Q: How can a small helical binder grip a site where exposed hydrophobic side chains lie among charged residues and backbone groups that need hydrogen-bond partners? The target is a DUF3237 domain-containing protein from Bacillota.

Target sequence: MNLEAEHIMTIHVQCSKDMEVRNNGAGFLRVIPIIGGRVEGKICGEVVPGGADWNTSLEADISHVCARYLIKTDDGEYIDVHNEGNIRFDINSKIKTSPKFKADIKGKYAWLNYGVYVAALDFGNQEGQVIITVYKLK

Starting 70-residue minibinder: SKRKRLIKKARKKLEKAQKKSGDDLKDAAKDAAEALPDVAGEFAPMFQFLAQYQPEAMVKLAQRFLDQND

The two are predicted to dock like this:
């Protein structure tokens, strides 16, 4: 059986200068601030400043990413994003993560509280730009 | 050829970066990433991002990329 996925949204994230905690005994930790961005697709909105990625390098090409932030939808709702993954960098395949969402159970986006989501990461043409394409498993 | 000269230049910068750590590594990785755009093609944005935020990964992946495309 092959799993099928439906595109939900594309999140354009703007990062700023990282802060290096460095090797804390469990890996090399960087905290990468998230200072804005835009969301398009079945959800349209903005990335709210104030989140960050807690990024731990375990080896040169192996990292744990853990980003927490909010999306504010164009119609005024907030969505909590927790995008996490253990990744091995490979030029021949895209970086993939397992985002989780929390939204108002009485709101328009309550459907985000359920299901299984995956994401693929790409990079923009300007410094600090990450492009996150989110899919929901069918 | 110009492509082979650019690959050789980028490889030398990556070898220098590989020998460094901390802030020196980040600076050297950024320098190496600036040498890559003409040879990296569609992967240039990834290498630029990684040079800033994951410089160890950038060096390792760029070396592998050049080895596959030399």
């Amino acid at each position: 059986m092959n799993l099928e996925a439906e595109h939900i949204m594309t999140i354009h994230v703007q990062c700023s200068k990282d802060m290096e905690v460095r090797n804390n005994g469990a890996g090399f930790l960087r905290v990468i601030p998230i200072i804005g961005g835009r969301v398009e697709g079945k959800i349209c909105g903005e990335v709210v400043p104030g989140g960050a990625d807690w990024n731990t390098s375990l080896e040169a090409d192996i990292s744990h990413v853990c980003a927490r932030y909010l999306i504010k939808t164009d119609d005024g709702e907030y969505i909590d994003v927790h995008n996490e993954g253990n990744i091995r960098f490979d030029i021949n395949s895209k970086i993939k993560t397992s985002p989780k969402f929390k939204a108002d159970i009485k709101g328009k986006y309550a459907w985000l509280n359920y299901g299984v989501y995956v994401a693929a990461l790409d990079f923009g043409n300007q410094e600090g730009q990450v492009i996150i394409t989110v899919y929901k498993l069918k | 050829s110009k492509r082979k000269r650019l690959i050789k230049k980028a490889r030398k910068k990556l070898e220098k970066a590989q020998k460094k750590s901390g802030d020196d590594l980040k600076d050297a990785a950024k320098d190496a990433a600036e040498a890559l755009p003409d040879v990296a093609g569609e992967f240039a944005p990834m290498f630029q991002f990684l040079a800033q935020y994951q410089p160890e990964a950038m060096v390792k992946l760029a070396q592998r990329f050049l080895d596959q495309n030399d």

A: It has to cover the greasy patches without stranding the polar groups. Every structure and effect here is predicted, and none rests on measurement. Each variant alters the parent, meaning the best binder so far. Residues are the binder's unless I assign them to the target.

Q: What's the binding verdict on K26E, P45I and Q54G?

A: Unfavorable: predicted binding is much weaker. Lys26 in helix 2 forms salt bridges with target Asp18 and Glu20, whereas glutamate faces them with like charge, though it pairs with target Lys17. In the loop, Gly54 gives up hydrogen bonds to target Asn55 and Ser63 and contact with target Phe89. These losses probably outweigh Ile45's added contact with target Asn125.

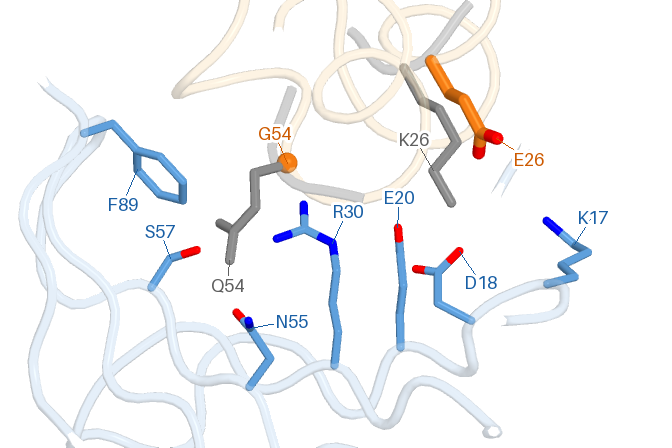
K26E and Q54G near target Asp18, Glu20, Asn55 and Phe89, with old side chains gray, new ones orange and target residues blue. In every panel, a dashed line is a polar contact in that particular model; the text follows the consensus of the predictions, so the two can differ.

Q: Do P55D and E56M leave affinity intact?

A: No, predicted affinity drops. At the start of helix 4, Asp55 brings negative charge near target Glu20. Met56 still touches target Ala60 but cannot keep glutamate's salt bridge to target Arg30. Either substitution could be responsible.

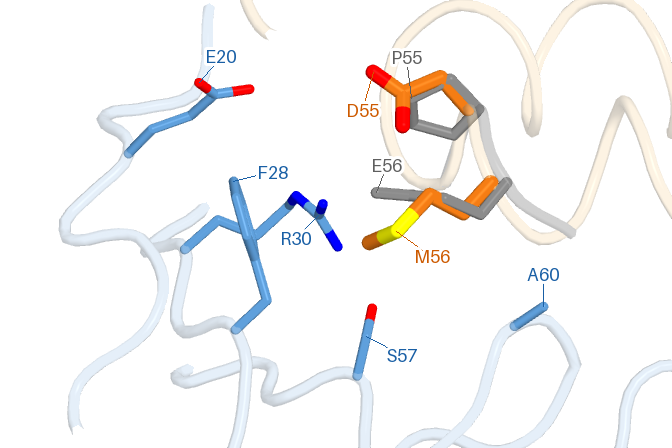
P55D and E56M near target Glu20, Arg30 and Ala60.

Q: Evaluate the effect of F43L on affinity.

A: Predicted affinity increases, and this variant becomes the parent. Both side chains in helix 3 rest against target Ile91. Elsewhere, Phe47 loses that same partner, while Asp23 and Lys30 gain salt bridges to target Lys17 and Glu127, respectively. The smaller leucine may let the binder settle differently, but its own contact doesn't explain the gain.

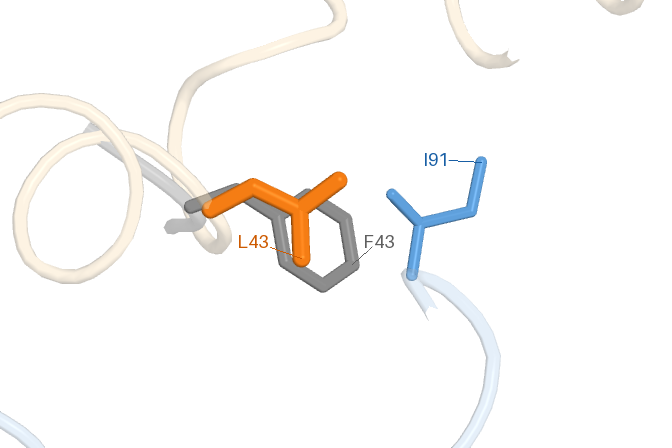
F43L beside target Ile91.

Q: What's the verdict on G22T with D23E?

A: Unfavorable: modelled binding is weaker. Thr22, in the loop before helix 2, meets target Phe28, and Glu23 lies against target Arg22. However, Asp23's salt bridge to target Lys17 disappears, as does Gln52's hydrogen bond to target Asp18. The new contacts apparently don't compensate.

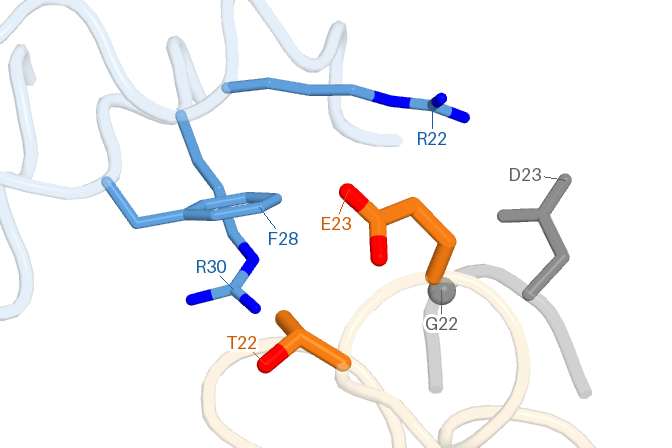
G22T and D23E near target Arg22, Phe28 and Arg30, with the parent overlaid on the new pose.

Q: Does affinity survive F49L, P55K and L61V?

A: No, predicted affinity falls sharply. In the parent, Phe49 in helix 3 covers target Phe123, Gly128, Gln129 and Val130, and Leu61 in helix 4 covers target Phe89 and Ile91. Smaller side chains might loosen both patches, but the variant cannot be placed reliably, so its contacts are unknown.

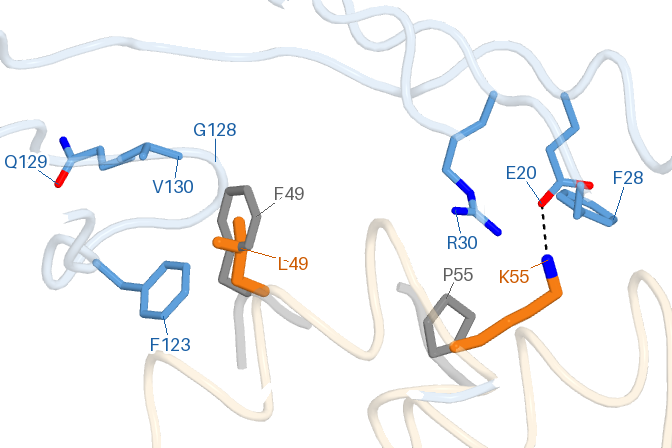
F49L and P55K with target Glu20, Arg30, Phe123 and Val130.

Q: How do Q54F, E56K and R64Q affect affinity?

A: Computed affinity increases, making this the new parent. Phe54 trades glutamine's hydrogen bonds for packing against target Arg30, Ile32 and Asn55, while retaining target Phe89. Lys56 and Gln64 forfeit salt bridges to target Arg30 and Asp61, respectively, and Gln64 touches target Ile91. Burying an aromatic ring plausibly repays the lost polar bonds, though no substitution is tested alone.

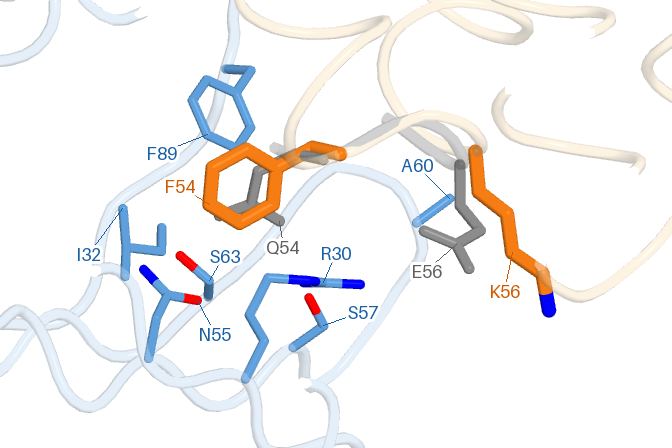
Q54F and E56K among target Arg30, Ile32, Asn55, Ala60 and Phe89.

Q: What's the binding verdict on P45A, Q52H and K60D?

A: Unfavorable: much weaker binding is predicted, with no dependable arrangement of the complex. The parent's Pro45 touches target Phe123, Gln52 touches target Glu127, and Lys60 pairs with target Asp61. Aspartate could turn that last attraction into repulsion, but this is inference from the old contacts.

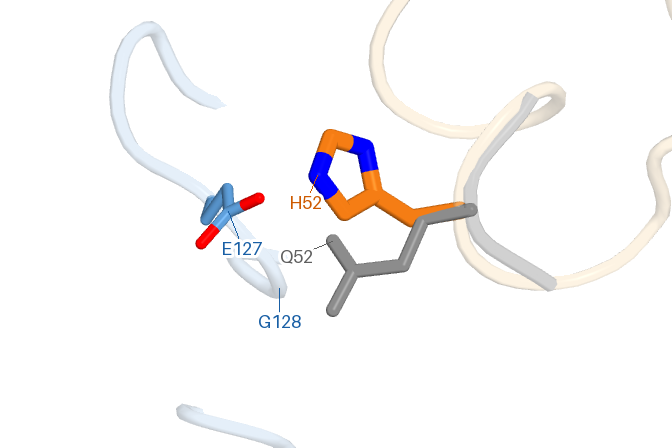
Q52H near target Glu127 and Gly128, with the variant overlaid on the parent's pose.

Q: Do L43M, F49V and Y53N preserve affinity?

A: No, expected affinity drops steeply. Met43 keeps target Ile91, but Val49 reaches only target Phe123. In helix 3, Asn53 loses tyrosine's hydrogen bond to the backbone of target Ser16 and its packing against target Ile32 and Gly128. The short replacements probably cannot fill the space the rings occupy.

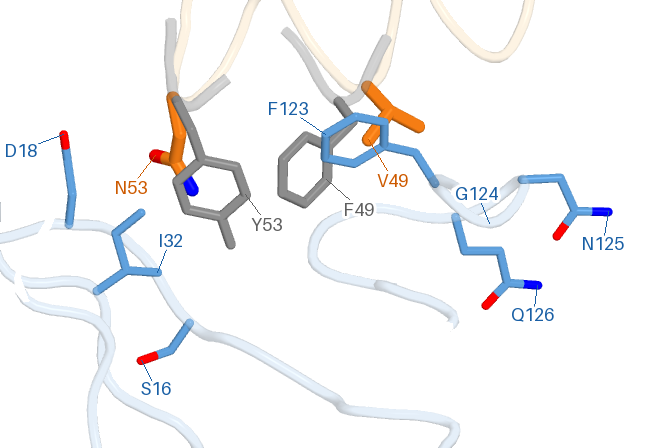
F49V and Y53N near target Ser16, Asp18, Ile32 and Phe123.

Q: Evaluate F47W, A57G and L61R.

A: Predicted affinity decreases greatly, and the binder shifts. Trp47 lacks phenylalanine's contact with target Ile91, and Leu43 loses it too. Gly57 and Arg61 only graze target Phe89, which their predecessors sit against. A charge likely suits this hydrophobic patch poorly, and glycine may destabilize helix 4.

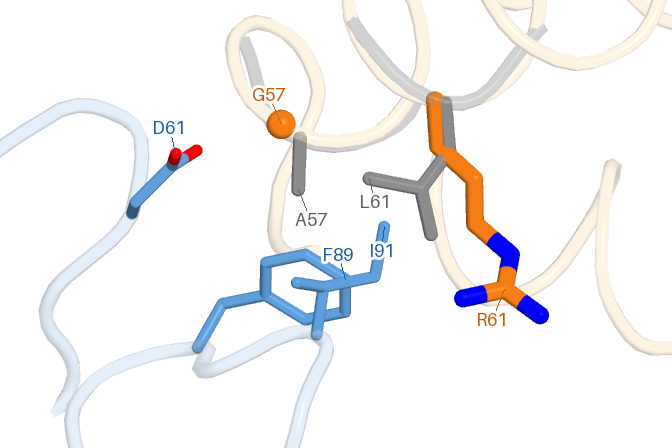
A57G and L61R near target Asp61, Phe89 and Ile91, with the parent overlaid on the new pose.

Q: What's the verdict on K30Y and Y53H?

A: Unfavorable: computed binding is weaker. Lys30 only brushes target Glu127, and Tyr30 finds no lasting partner. His53 keeps target Ile32 and hydrogen-bonds to target Asp18, but loses target Ser16 and Gly128. Tyrosine's longer reach may matter at position 53.

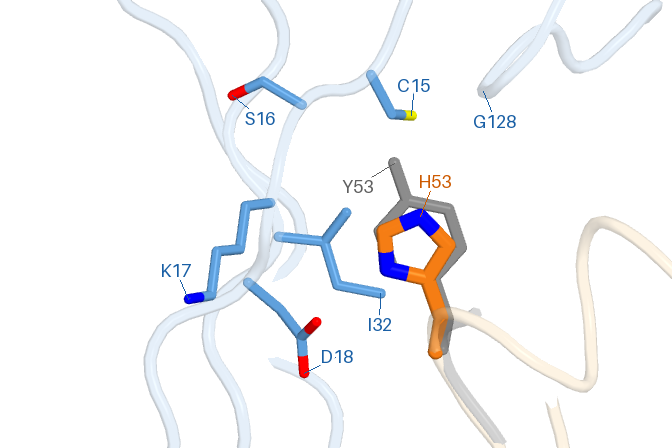
Y53H among target Ser16, Asp18, Ile32 and Gly128.

Q: Does Q68E leave affinity intact?

A: Yes, predicted affinity is essentially unchanged, and the parent keeps Gln68. Near the end of helix 4, either side chain merely skims target Ile91 and Asn92, so the added charge presumably has little to act on.

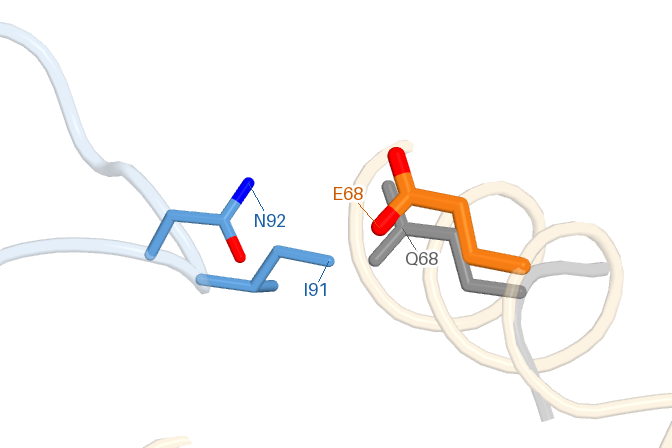
Q68E beside target Ile91 and Asn92.

Q: What do P45N and M46K do to affinity?

A: Modelled affinity increases, and both enter the parent. These helix 3 positions stay against target Phe123. Asn45 adds a hydrogen bond to its backbone and touches target Gly124 and Asn125. Lys46 gives up methionine's contact with target Ile91 but hydrogen-bonds to the backbone of target Asp90 and Ser93. Satisfying exposed backbone groups may explain the gain, which belongs to the pair.

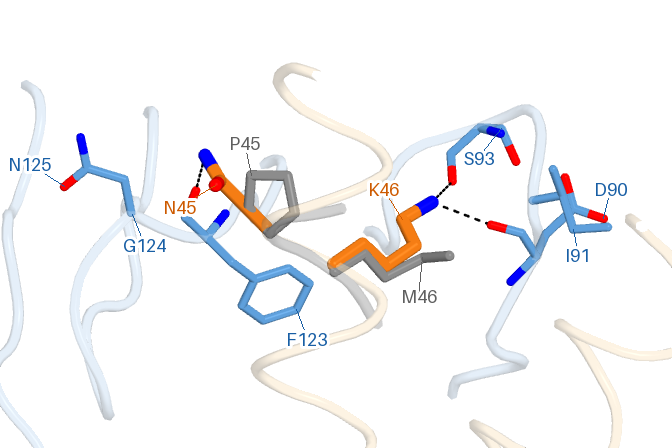
P45N and M46K near target Asp90, Ser93, Phe123 and Asn125.

Q: What's the binding verdict on K46Y, F49A and F54L?

A: Unfavorable: predicted binding is far weaker. Tyr46 loses lysine's hydrogen bonds to the target backbone, Ala49 no longer reaches target Gly128 or Val130, and Leu54 lets go of target Ile32 and Asn55. Each loss could contribute.

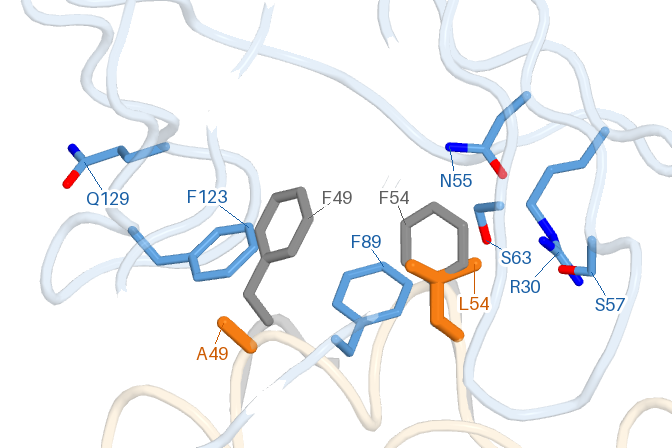
F49A and F54L near target Arg30, Asn55, Phe89 and Phe123.

Q: Does affinity hold with L43F?

A: No, computed affinity drops. The restored phenylalanine still meets target Ile91, while Asp23's salt bridge to target Lys17 disappears. This mirrors F43L, so leucine is favored in both backgrounds, perhaps through how the whole binder sits.

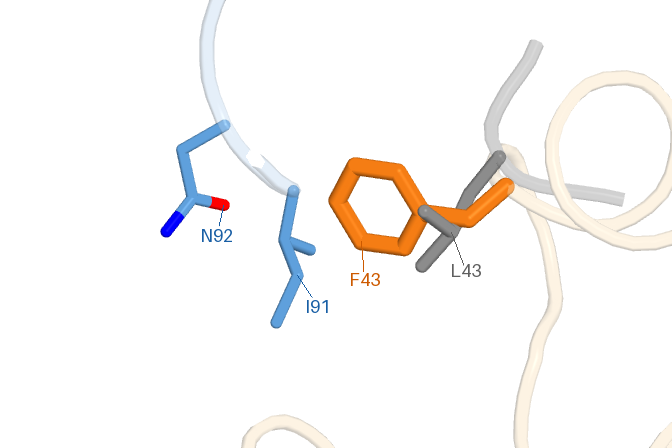
L43F beside target Ile91 and Asn92.

Q: Evaluate the effect of N45F, F49S and K56W.

A: Predicted affinity decreases sharply, and the binder moves. Phe45 loses asparagine's hydrogen bond, and Ser49 leaves the hydrophobic patch for target Glu127. Trp56 spreads across target Asp18, Arg30, Ile32 and Phe89, but Lys26 loses its salt bridges. A broad new contact apparently cannot replace the established ones.

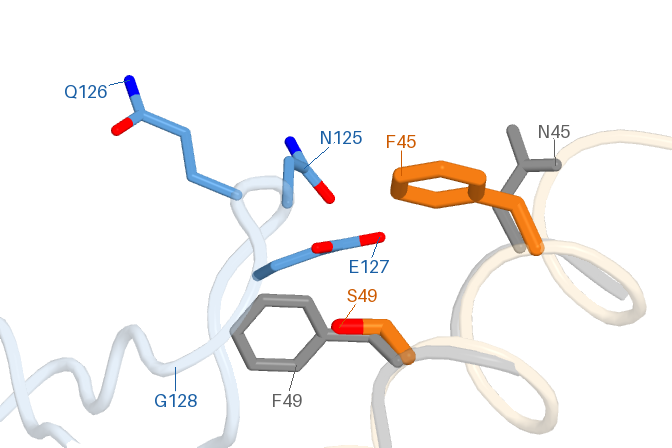
N45F and F49S near target Asn125, Glu127 and Gly128, with the parent overlaid on the new pose.

Q: What's the verdict on N45M, F54I and A57R?

A: Unfavorable: far weaker binding is expected. No trustworthy placement emerges, so any explanation is tentative. Ala57 sits against target Phe89 and shares a backbone hydrogen bond with target Ala60, perhaps leaving no room for arginine. The other substitutions remove Asn45's hydrogen-bonding amide and Phe54's ring.

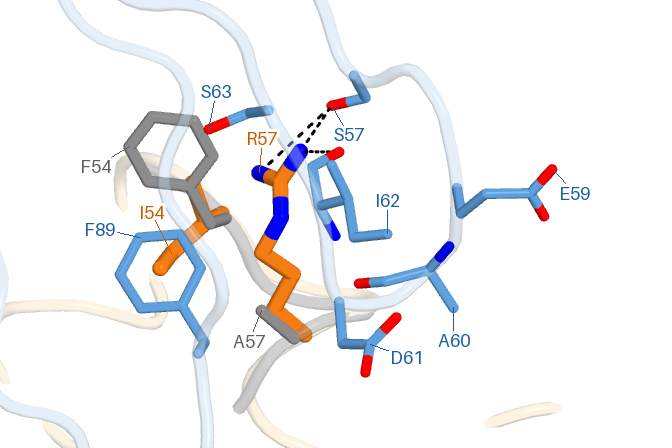
F54I and A57R with target Ser57, Ala60, Asp61 and Phe89.

Q: Which design comes out best overall?

A: The one carrying F43L, P45N, M46K, Q54F, E56K and R64Q. It is predicted to bind far better than the start, with a confidently modelled interface.

Final sequence: SKRKRLIKKARKKLEKAQKKSGDDLKDAAKDAAEALPDVAGELANKFQFLAQYFPKAMVKLAQQFLDQND

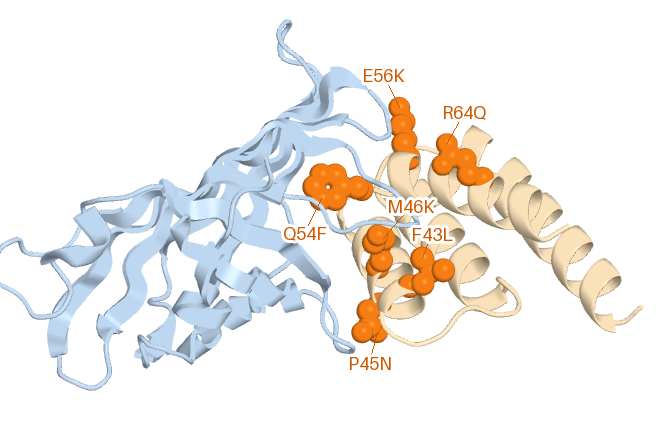
The final complex, with the target pale blue, the binder pale orange and side chains that differ from the start as orange spheres.

Q: What does this target want from a binder?

A: The predictions favor an aromatic core: Phe49 against target Phe123 and Val130, Tyr53 reaching target Ser16 and Ile32, and Phe54 among target Arg30, Ile32 and Phe89. Beside it, they favor aliphatic Leu43, Leu50, Ala57 and Leu61 over target Phe89 and Ile91. Around these, they favor donors to the target backbone at positions 45 and 46, with Lys26 and Lys60 facing target acids.

They argue against shrinking the aromatics, restoring phenylalanine at 43, putting arginine at 57 or 61, or swapping those lysines for acids. Among these preferences, only position 43 is isolated. Leu50 is never varied, and the rest are inferred from combined substitutions.